# Nanobody mutations against a DUF1330 domain-containing protein

Target, from Actinomycetota (possibly one domain of the full protein): MATLVVLSTPRVGEEEALQTYVQQVMPLLVGAGGTVVKRVGITDVVAGSPGPGFVFVMDFEKVTTIQDVFRSPAYAALIPVRDRGFERMEILITEDLPSTGG

Starting nanobody, numbered sequentially along the chain: QVQLVESGGGLVQAGGSLRLSCAASGAVFSISRFTWFRQAPGKEREFVAAVNWKSGTTTYLPSVKGRFTISRDNAKNTVYLQMSSLKPEDTAVYYCGGFEFSRGDPWDFDVYWGQGTQVTVSS

In silico complex, binder last:
């Protein structure tokens, strides 16, 4: 089980590019078998510097599944509109940590 | 709520052409983006092409650009994938997906899937 975590800060005034990126990247992620776990807005930052915006969480079968999407030519074609629509984007590929006991 | 049915798959020789159809029924006008995906045996599903319902804007997987054309017929609530210059590596089950995106929340969406149609390209 692998988890995609995205922290994003929209760029003010670029709402069309933002919507274009999201509407084009979601089919790639869903098409690869991703399932949305959570969508949340950041209200407060207690510590650290993630920036204002959103946290988006998606589960996949394997880490390599997520890696293949972001290394794909289809995703590479979206990078210009991503960078236009978002001031910051952190894209994290994670896997389950081993259970230490219940 | 929305049902999608693919058709038009079959067996074709390399270099040949096929036209896939994705017929939509139900609350079809809630769908903002139609997408074709494909999945070959033992491989992960991959994006092929998409069309935005209102603007008509299209996007293609680079390896199919120039060979495949996605289009729509608003009167029939049908999306097409015209495939030409087919290669054996295009062999897959092709799926139609309909995406309903929220205008108020950029990350909010629903997706509807068809059952798939088999395309086999022989060498």
């Amino acid at each position: 089980m692998a988890t995609l975590v995205v922290l994003s800060t929209p760029r003010v005034g670029e709402e069309e590019a933002l919507q274009t990126y999201v509407q084009q990247v979601m089919p790639l992620l869903v098409g690869a078998g991703g399932t949305v776990v959570k969508r949340v807005g950041i209200t407060d930052v207690v510590a650290g510097s993630p920036g204002p915006g959103f946290v988006f969480v998606m589960d996949f079968e394997k880490v390599t599944t997520i890696q293949d999407v972001f290394r794909s030519p289809a995703y590479a074609a979206l990078i210009p509109v991503r960078d236009r629509g978002f001031e910051r984007m952190e894209i994290l590929i994670t896997e389950d940590l081993p259970s230490t006991g219940g | 709520q929305v049902q999608l049915v693919e058709s038009g798959g079959g067996l074709v020789q390399a270099g040949g052409s096929l036209r896939l159809s994705c017929a939509a029924s139900g609350a079809v006008f809630s769908i903002s983006r139609f997408t074709w995906f494909r999945q070959a045996p033992g491989k992960e599903r991959e994006f092929v092409a998409a069309v935005n319902w209102k603007s008509g804007t299209t996007t293609y997987l680079p390896s199919v650009k120039g060979r495949f054309t996605i289009s729509r017929d608003n009167a029939k609530n049908t999306v097409y994938l015209q495939m030409s210059s087919l290669k054996p590596e295009d062999t897959a089950v092709y799926y139609c997906g309909g995406f309903e995106f929220s205008r108020g929340d950029p990350w909010d969406f629903d997706v509807y899937w068809g059952q798939g149609t088999q395309v086999t390209v022989s060498s």

The target site includes a helical stretch from L18 to G31, strand residues V36, R39, F54, F56 and M89, and loop residue F86. All structures and outcomes are computational predictions, not experimental measurements. Each mutant is built on the current lead and compared with it. The first lead is the starting nanobody, which cannot be placed reliably on the target.

## R33F/F99W/W107L

R33F/F99W/W107L scores below the starting nanobody. It removes a charge from CDR1 and resizes two CDR3 aromatics, but the binding mode remains uncertain, so contacts cannot explain the drop.

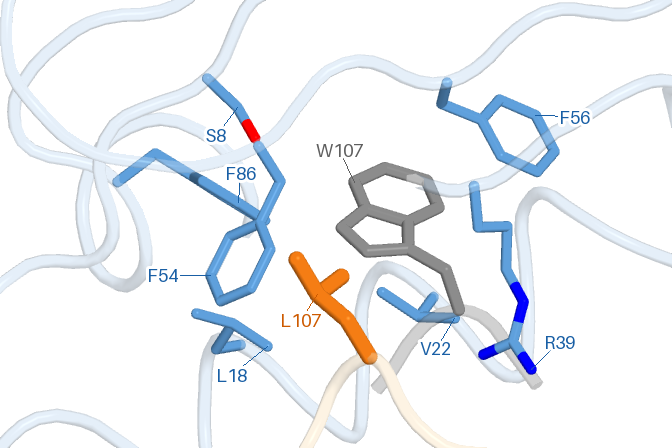
W107L near target V22, F54, F56 and F86, with the old side chain gray, the new one orange and target residues blue. Dashes in these pictures mark polar contacts in a single prediction; some don't hold up in repeat predictions, and the text doesn't count them.

## R103L/D105E/F109L

The calculation disfavors R103L/D105E/F109L. These CDR3 mutations remove a positive charge, lengthen an acid and replace an aromatic ring, without settling the nanobody on the target.

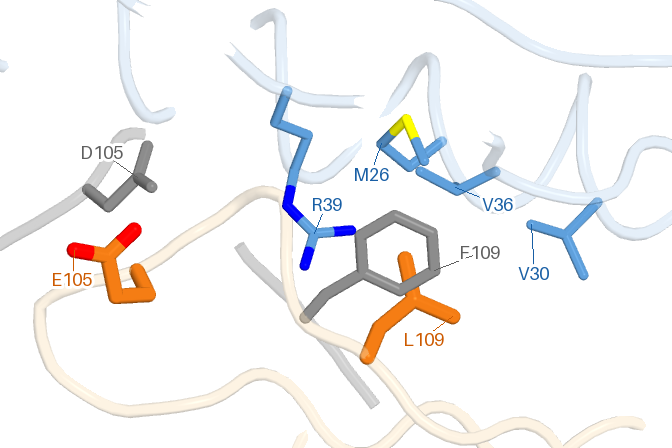
F109L and D105E with target M26, V30, V36 and R39.

## T35I/F101L

T35I/F101L also scores lower. Both positions, in CDR1 and CDR3 respectively, become aliphatic, and no dependable interface emerges.

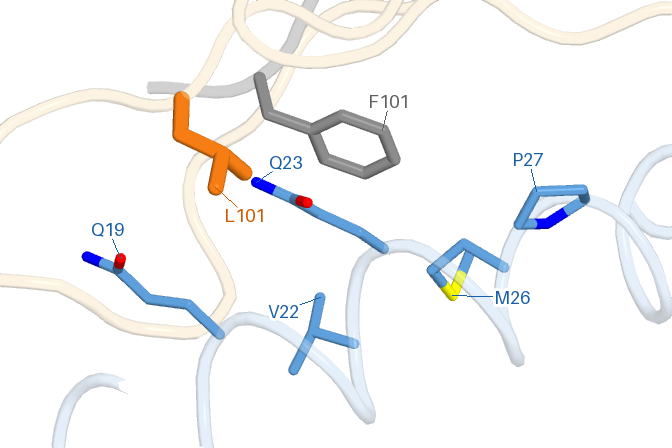
F101L with target V22, Q23, M26 and P27.

## N52E/V111R

N52E/V111R is disfavored. It adds an acid to CDR2 and a base to CDR3, and the placement is still too doubtful to interpret.

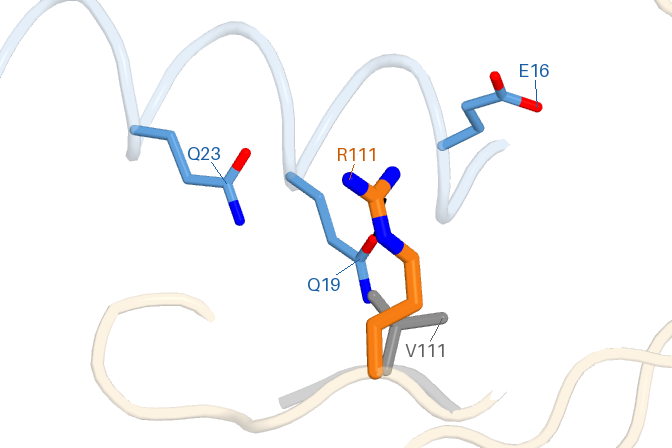
V111R near target E16, Q19 and Q23, with the old binder laid onto the new pose.

## F101S/R103Y/V111F

F101S/R103Y/V111F falls below the current lead. Redistributing aromatic side chains within CDR3 leaves the orientation unresolved.

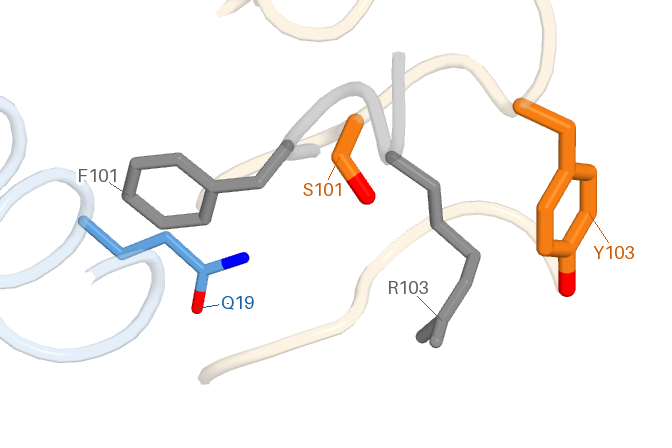
F101S and R103Y near target Q19, with the old binder laid onto the new pose.

## R33N/F99V

The calculation goes against R33N/F99V. Both side chains shrink, yet no reliable complex forms, and the starting nanobody remains the lead.

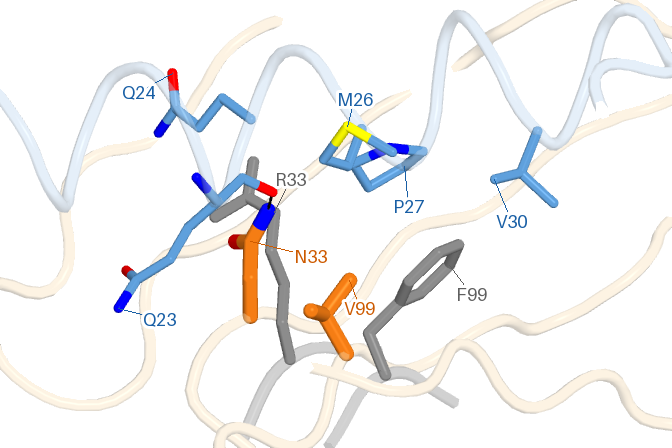
R33N and F99V with target Q23, Q24, M26, P27 and V30.

## R33T/N52L/V111L

R33T/N52L/V111L scores far above the starting nanobody and becomes the current lead. The model now has a defined interface. Binder T33 hydrogen-bonds to the backbone of target Q23, L52 rests against Q23 and Q24, and L111 grazes V30. A short hydroxyl-bearing side chain may let CDR1 approach the helix, while leucine can cover the nonpolar stems of the glutamines. The individual contributions are not separated.

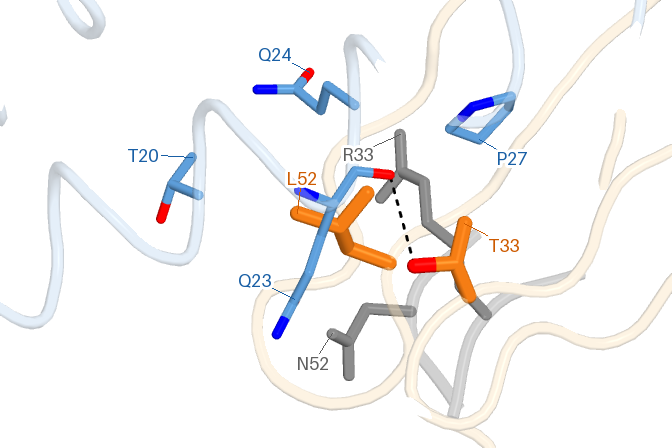
R33T and N52L with target T20, Q23, Q24 and P27.

## S30R/G104Y

S30R/G104Y is favored and carried forward. Neither binder position 30 in CDR1 nor 104 in CDR3 touches the target consistently, before or after, so contacts do not explain the gain.

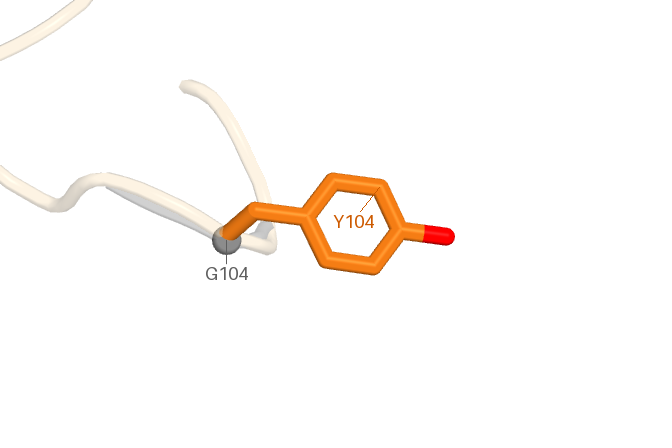
G104Y, with no target residue close enough to be drawn.

## T33W/L52Q

T33W/L52Q scores far below the current lead. Binder W33 loses the backbone hydrogen bond and only brushes target Q23 and Q24, while Q52 keeps just a marginal contact with Q23. Binder T35 and F101 lose their packing against P27 and V22, and a new hydrogen bond from framework E44 to target T65 does not compensate. The bulky indole may push the nanobody off the helix.

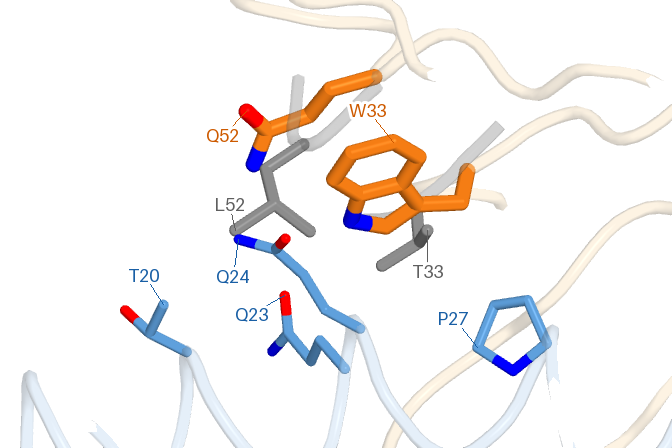
T33W and L52Q with target T20, Q23, Q24 and P27.

## L52A/F99V/F109N

The calculation strongly disfavors L52A/F99V/F109N. In the lead, binder L52 covers target Q23 and Q24, F99 covers M26, P27 and V30, and F109 covers M26, V30 and V36. The mutant can no longer be placed reliably, plausibly because the smaller replacements remove too much nonpolar surface.

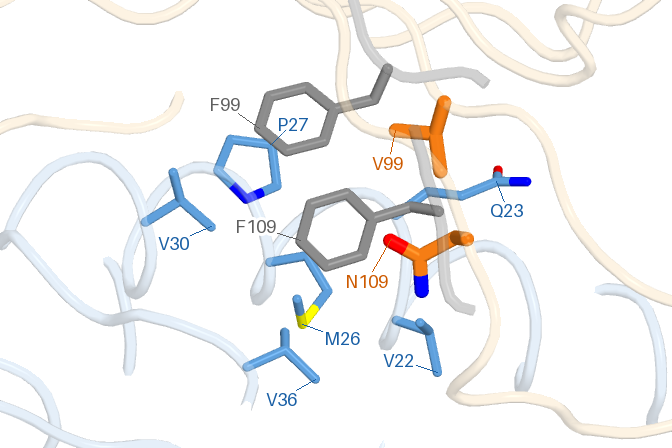
F99V and F109N with target M26, P27, V30 and V36.

## T57L/T58Y/W107S

T57L/T58Y/W107S scores much lower. Binder W107 lies among target V6, V22, M26, F54, F56, F86 and M89, whereas S107 reaches only F56 and R39, hydrogen-bonding to the latter. In CDR2, L57 and Y58 skim Q24, much as T57 does in the lead. Binder P106 gains contact with V22, but T33 loses its hydrogen bond. Emptying the hydrophobic pocket is the likeliest cause.

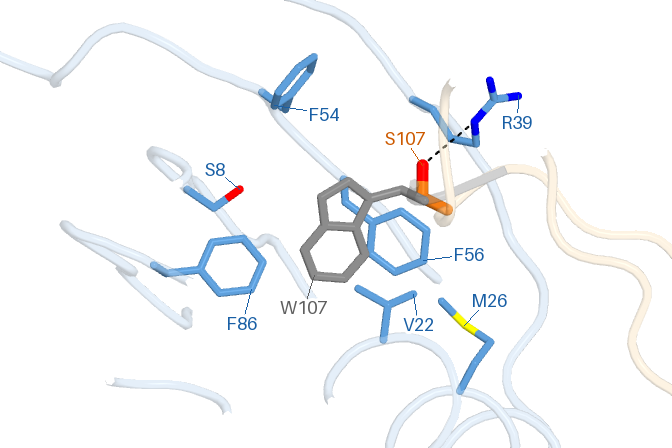
W107S with target V22, M26, R39, F54, F56 and F86.

## D105Y/P106E

D105Y/P106E is heavily disfavored. Binder position 105 trades its salt bridge to target R39 for contact with F54. Position 106 keeps L18 but loses F54, and now carries a charge beside a nonpolar residue. A new hydrogen bond from the binder F109 backbone to R39 apparently cannot offset these changes, and losing proline may also loosen CDR3.

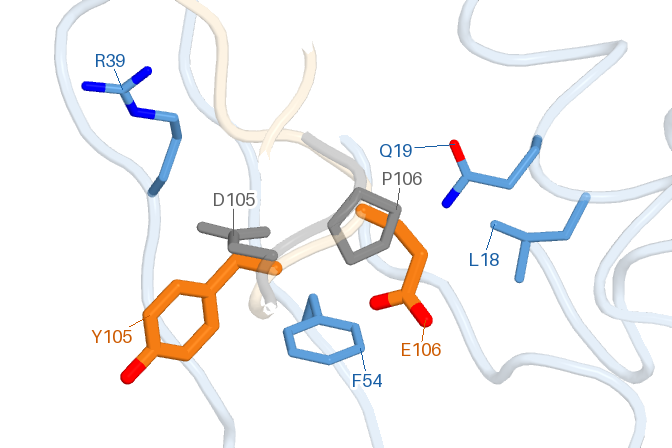
P106E and D105Y with target L18, Q19, R39 and F54.

## T57G/D108E/D110K

T57G/D108E/D110K scores above the current lead and replaces it. Binder E108 keeps the packing and salt bridge that D108 makes with target R39. Position 57 still only skims Q24, and 110 still has no consistent partner. The backbone hydrogen bond between framework E46 and target G31 disappears. Glutamate may reach R39 more comfortably, but the contacts show no clear reason for the gain.

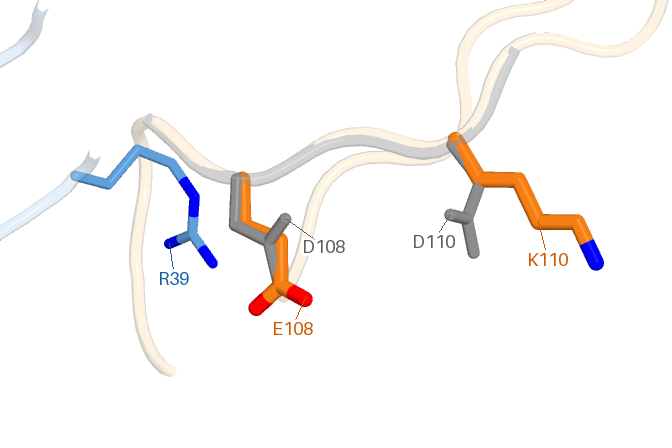
D108E and D110K with target R39.

## T33W/E108D

T33W/E108D scores far below the new lead. The placement becomes unreliable, so neither the hydrogen bond to target Q23 nor the salt bridge from position 108 to R39 can be assigned. Because earlier leads accommodate D108, W33 is the more probable cause.

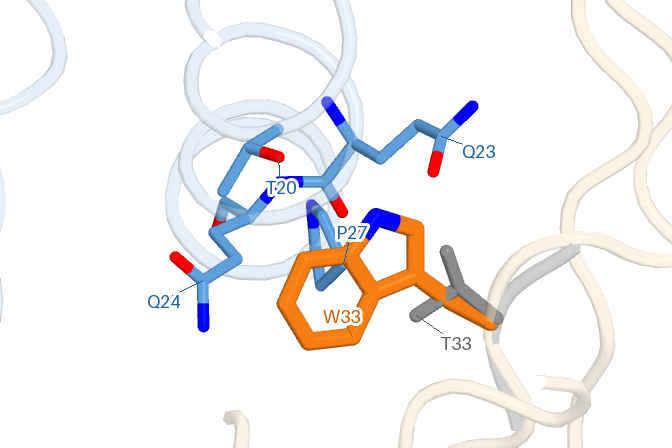
T33W near target Q23, Q24 and P27, with the variant laid onto the earlier design's pose.

## S32D/L52Q/W107F

The calculation weighs heavily against S32D/L52Q/W107F. Binder D32 sits closer to target Q23 than serine does, but Q52 retains only Q24, and binder T59 loses its hydrogen bond to Q24. F107 keeps V22, F54, F56 and F86 and adds R39, yet loses M26 and M89. The smaller ring appears to fill the pocket incompletely, although the other mutations may share the cost.

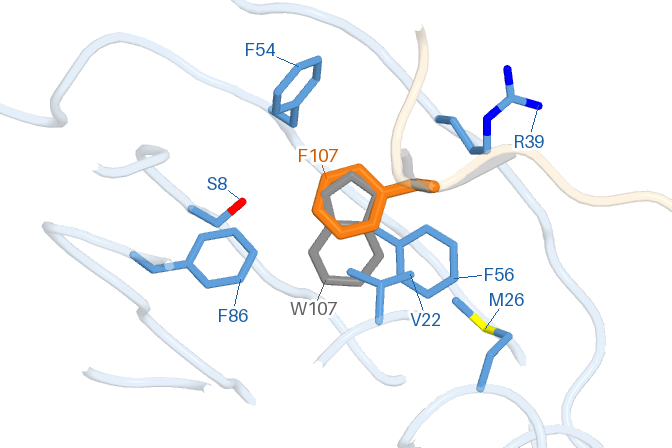
W107F with target V22, M26, R39, F54, F56 and F86.

## T33V/L52Y/E108T

T33V/L52Y/E108T scores below the current lead. Binder V33 touches target Q23 but lacks the hydroxyl for the hydrogen bond. Y52 contacts Q24 alone, T108 replaces the R39 salt bridge with a hydrogen bond, and T59 no longer bonds to Q24. New framework hydrogen bonds, from E44 to target T65 and E46 to target G31, seem insufficient to make up the difference.

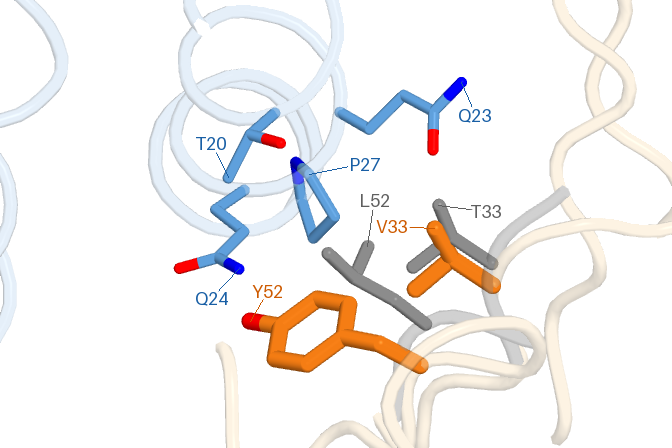
L52Y and T33V with target T20, Q23, Q24 and P27.

## The resulting design

The best design carries S30R/R33T/N52L/T57G/G104Y/D108E/D110K/V111L. It scores far above the starting nanobody and has a confidently predicted interface.

Final sequence: QVQLVESGGGLVQAGGSLRLSCAASGAVFRISTFTWFRQAPGKEREFVAAVLWKSGGTTYLPSVKGRFTISRDNAKNTVYLQMSSLKPEDTAVYYCGGFEFSRYDPWEFKLYWGQGTQVTVSS

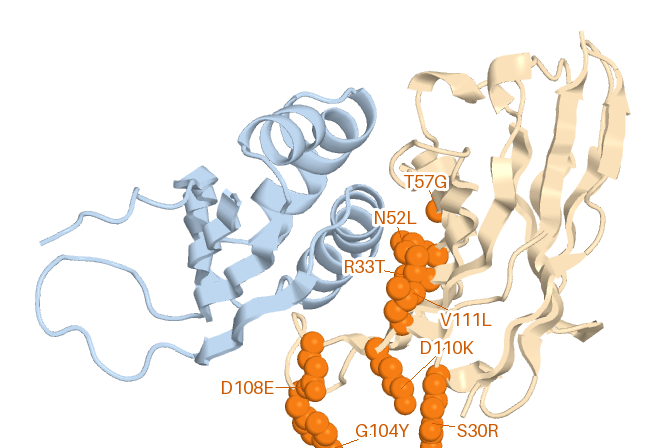
The whole final complex, with the target pale blue, the binder pale orange and side chains that differ from the start as orange spheres.

## What the predictions favor

All mutations are tested in combination, so preferences at single positions are inferences.

The predictions favor large nonpolar side chains in CDR3. Binder W107 fills the pocket lined by target V22, M26, F54, F56, F86 and M89, with P106 beside L18 and F54. F99, F101 and F109 surround target M26 and cover the surface from V22 to V36. Two acids, D105 and E108, pair with target R39.

Along the helix, the preferred side chains are a small hydroxyl-bearing threonine at 33 for the target Q23 backbone and leucine at 52 against Q23 and Q24. Binder T59 hydrogen-bonds to Q24, while T35 and framework F37 and F47 cover P27, L28, V30 and G31. Framework E44 lies near target E61, a possible repulsion that remains untested.

The changes to avoid are bulk at 33, polar or very small residues at 52, smaller replacements for the CDR3 aromatics, a charge at 106, and loss of either acid facing R39. In these predictions, new hydrogen bonds elsewhere do not make up for such changes.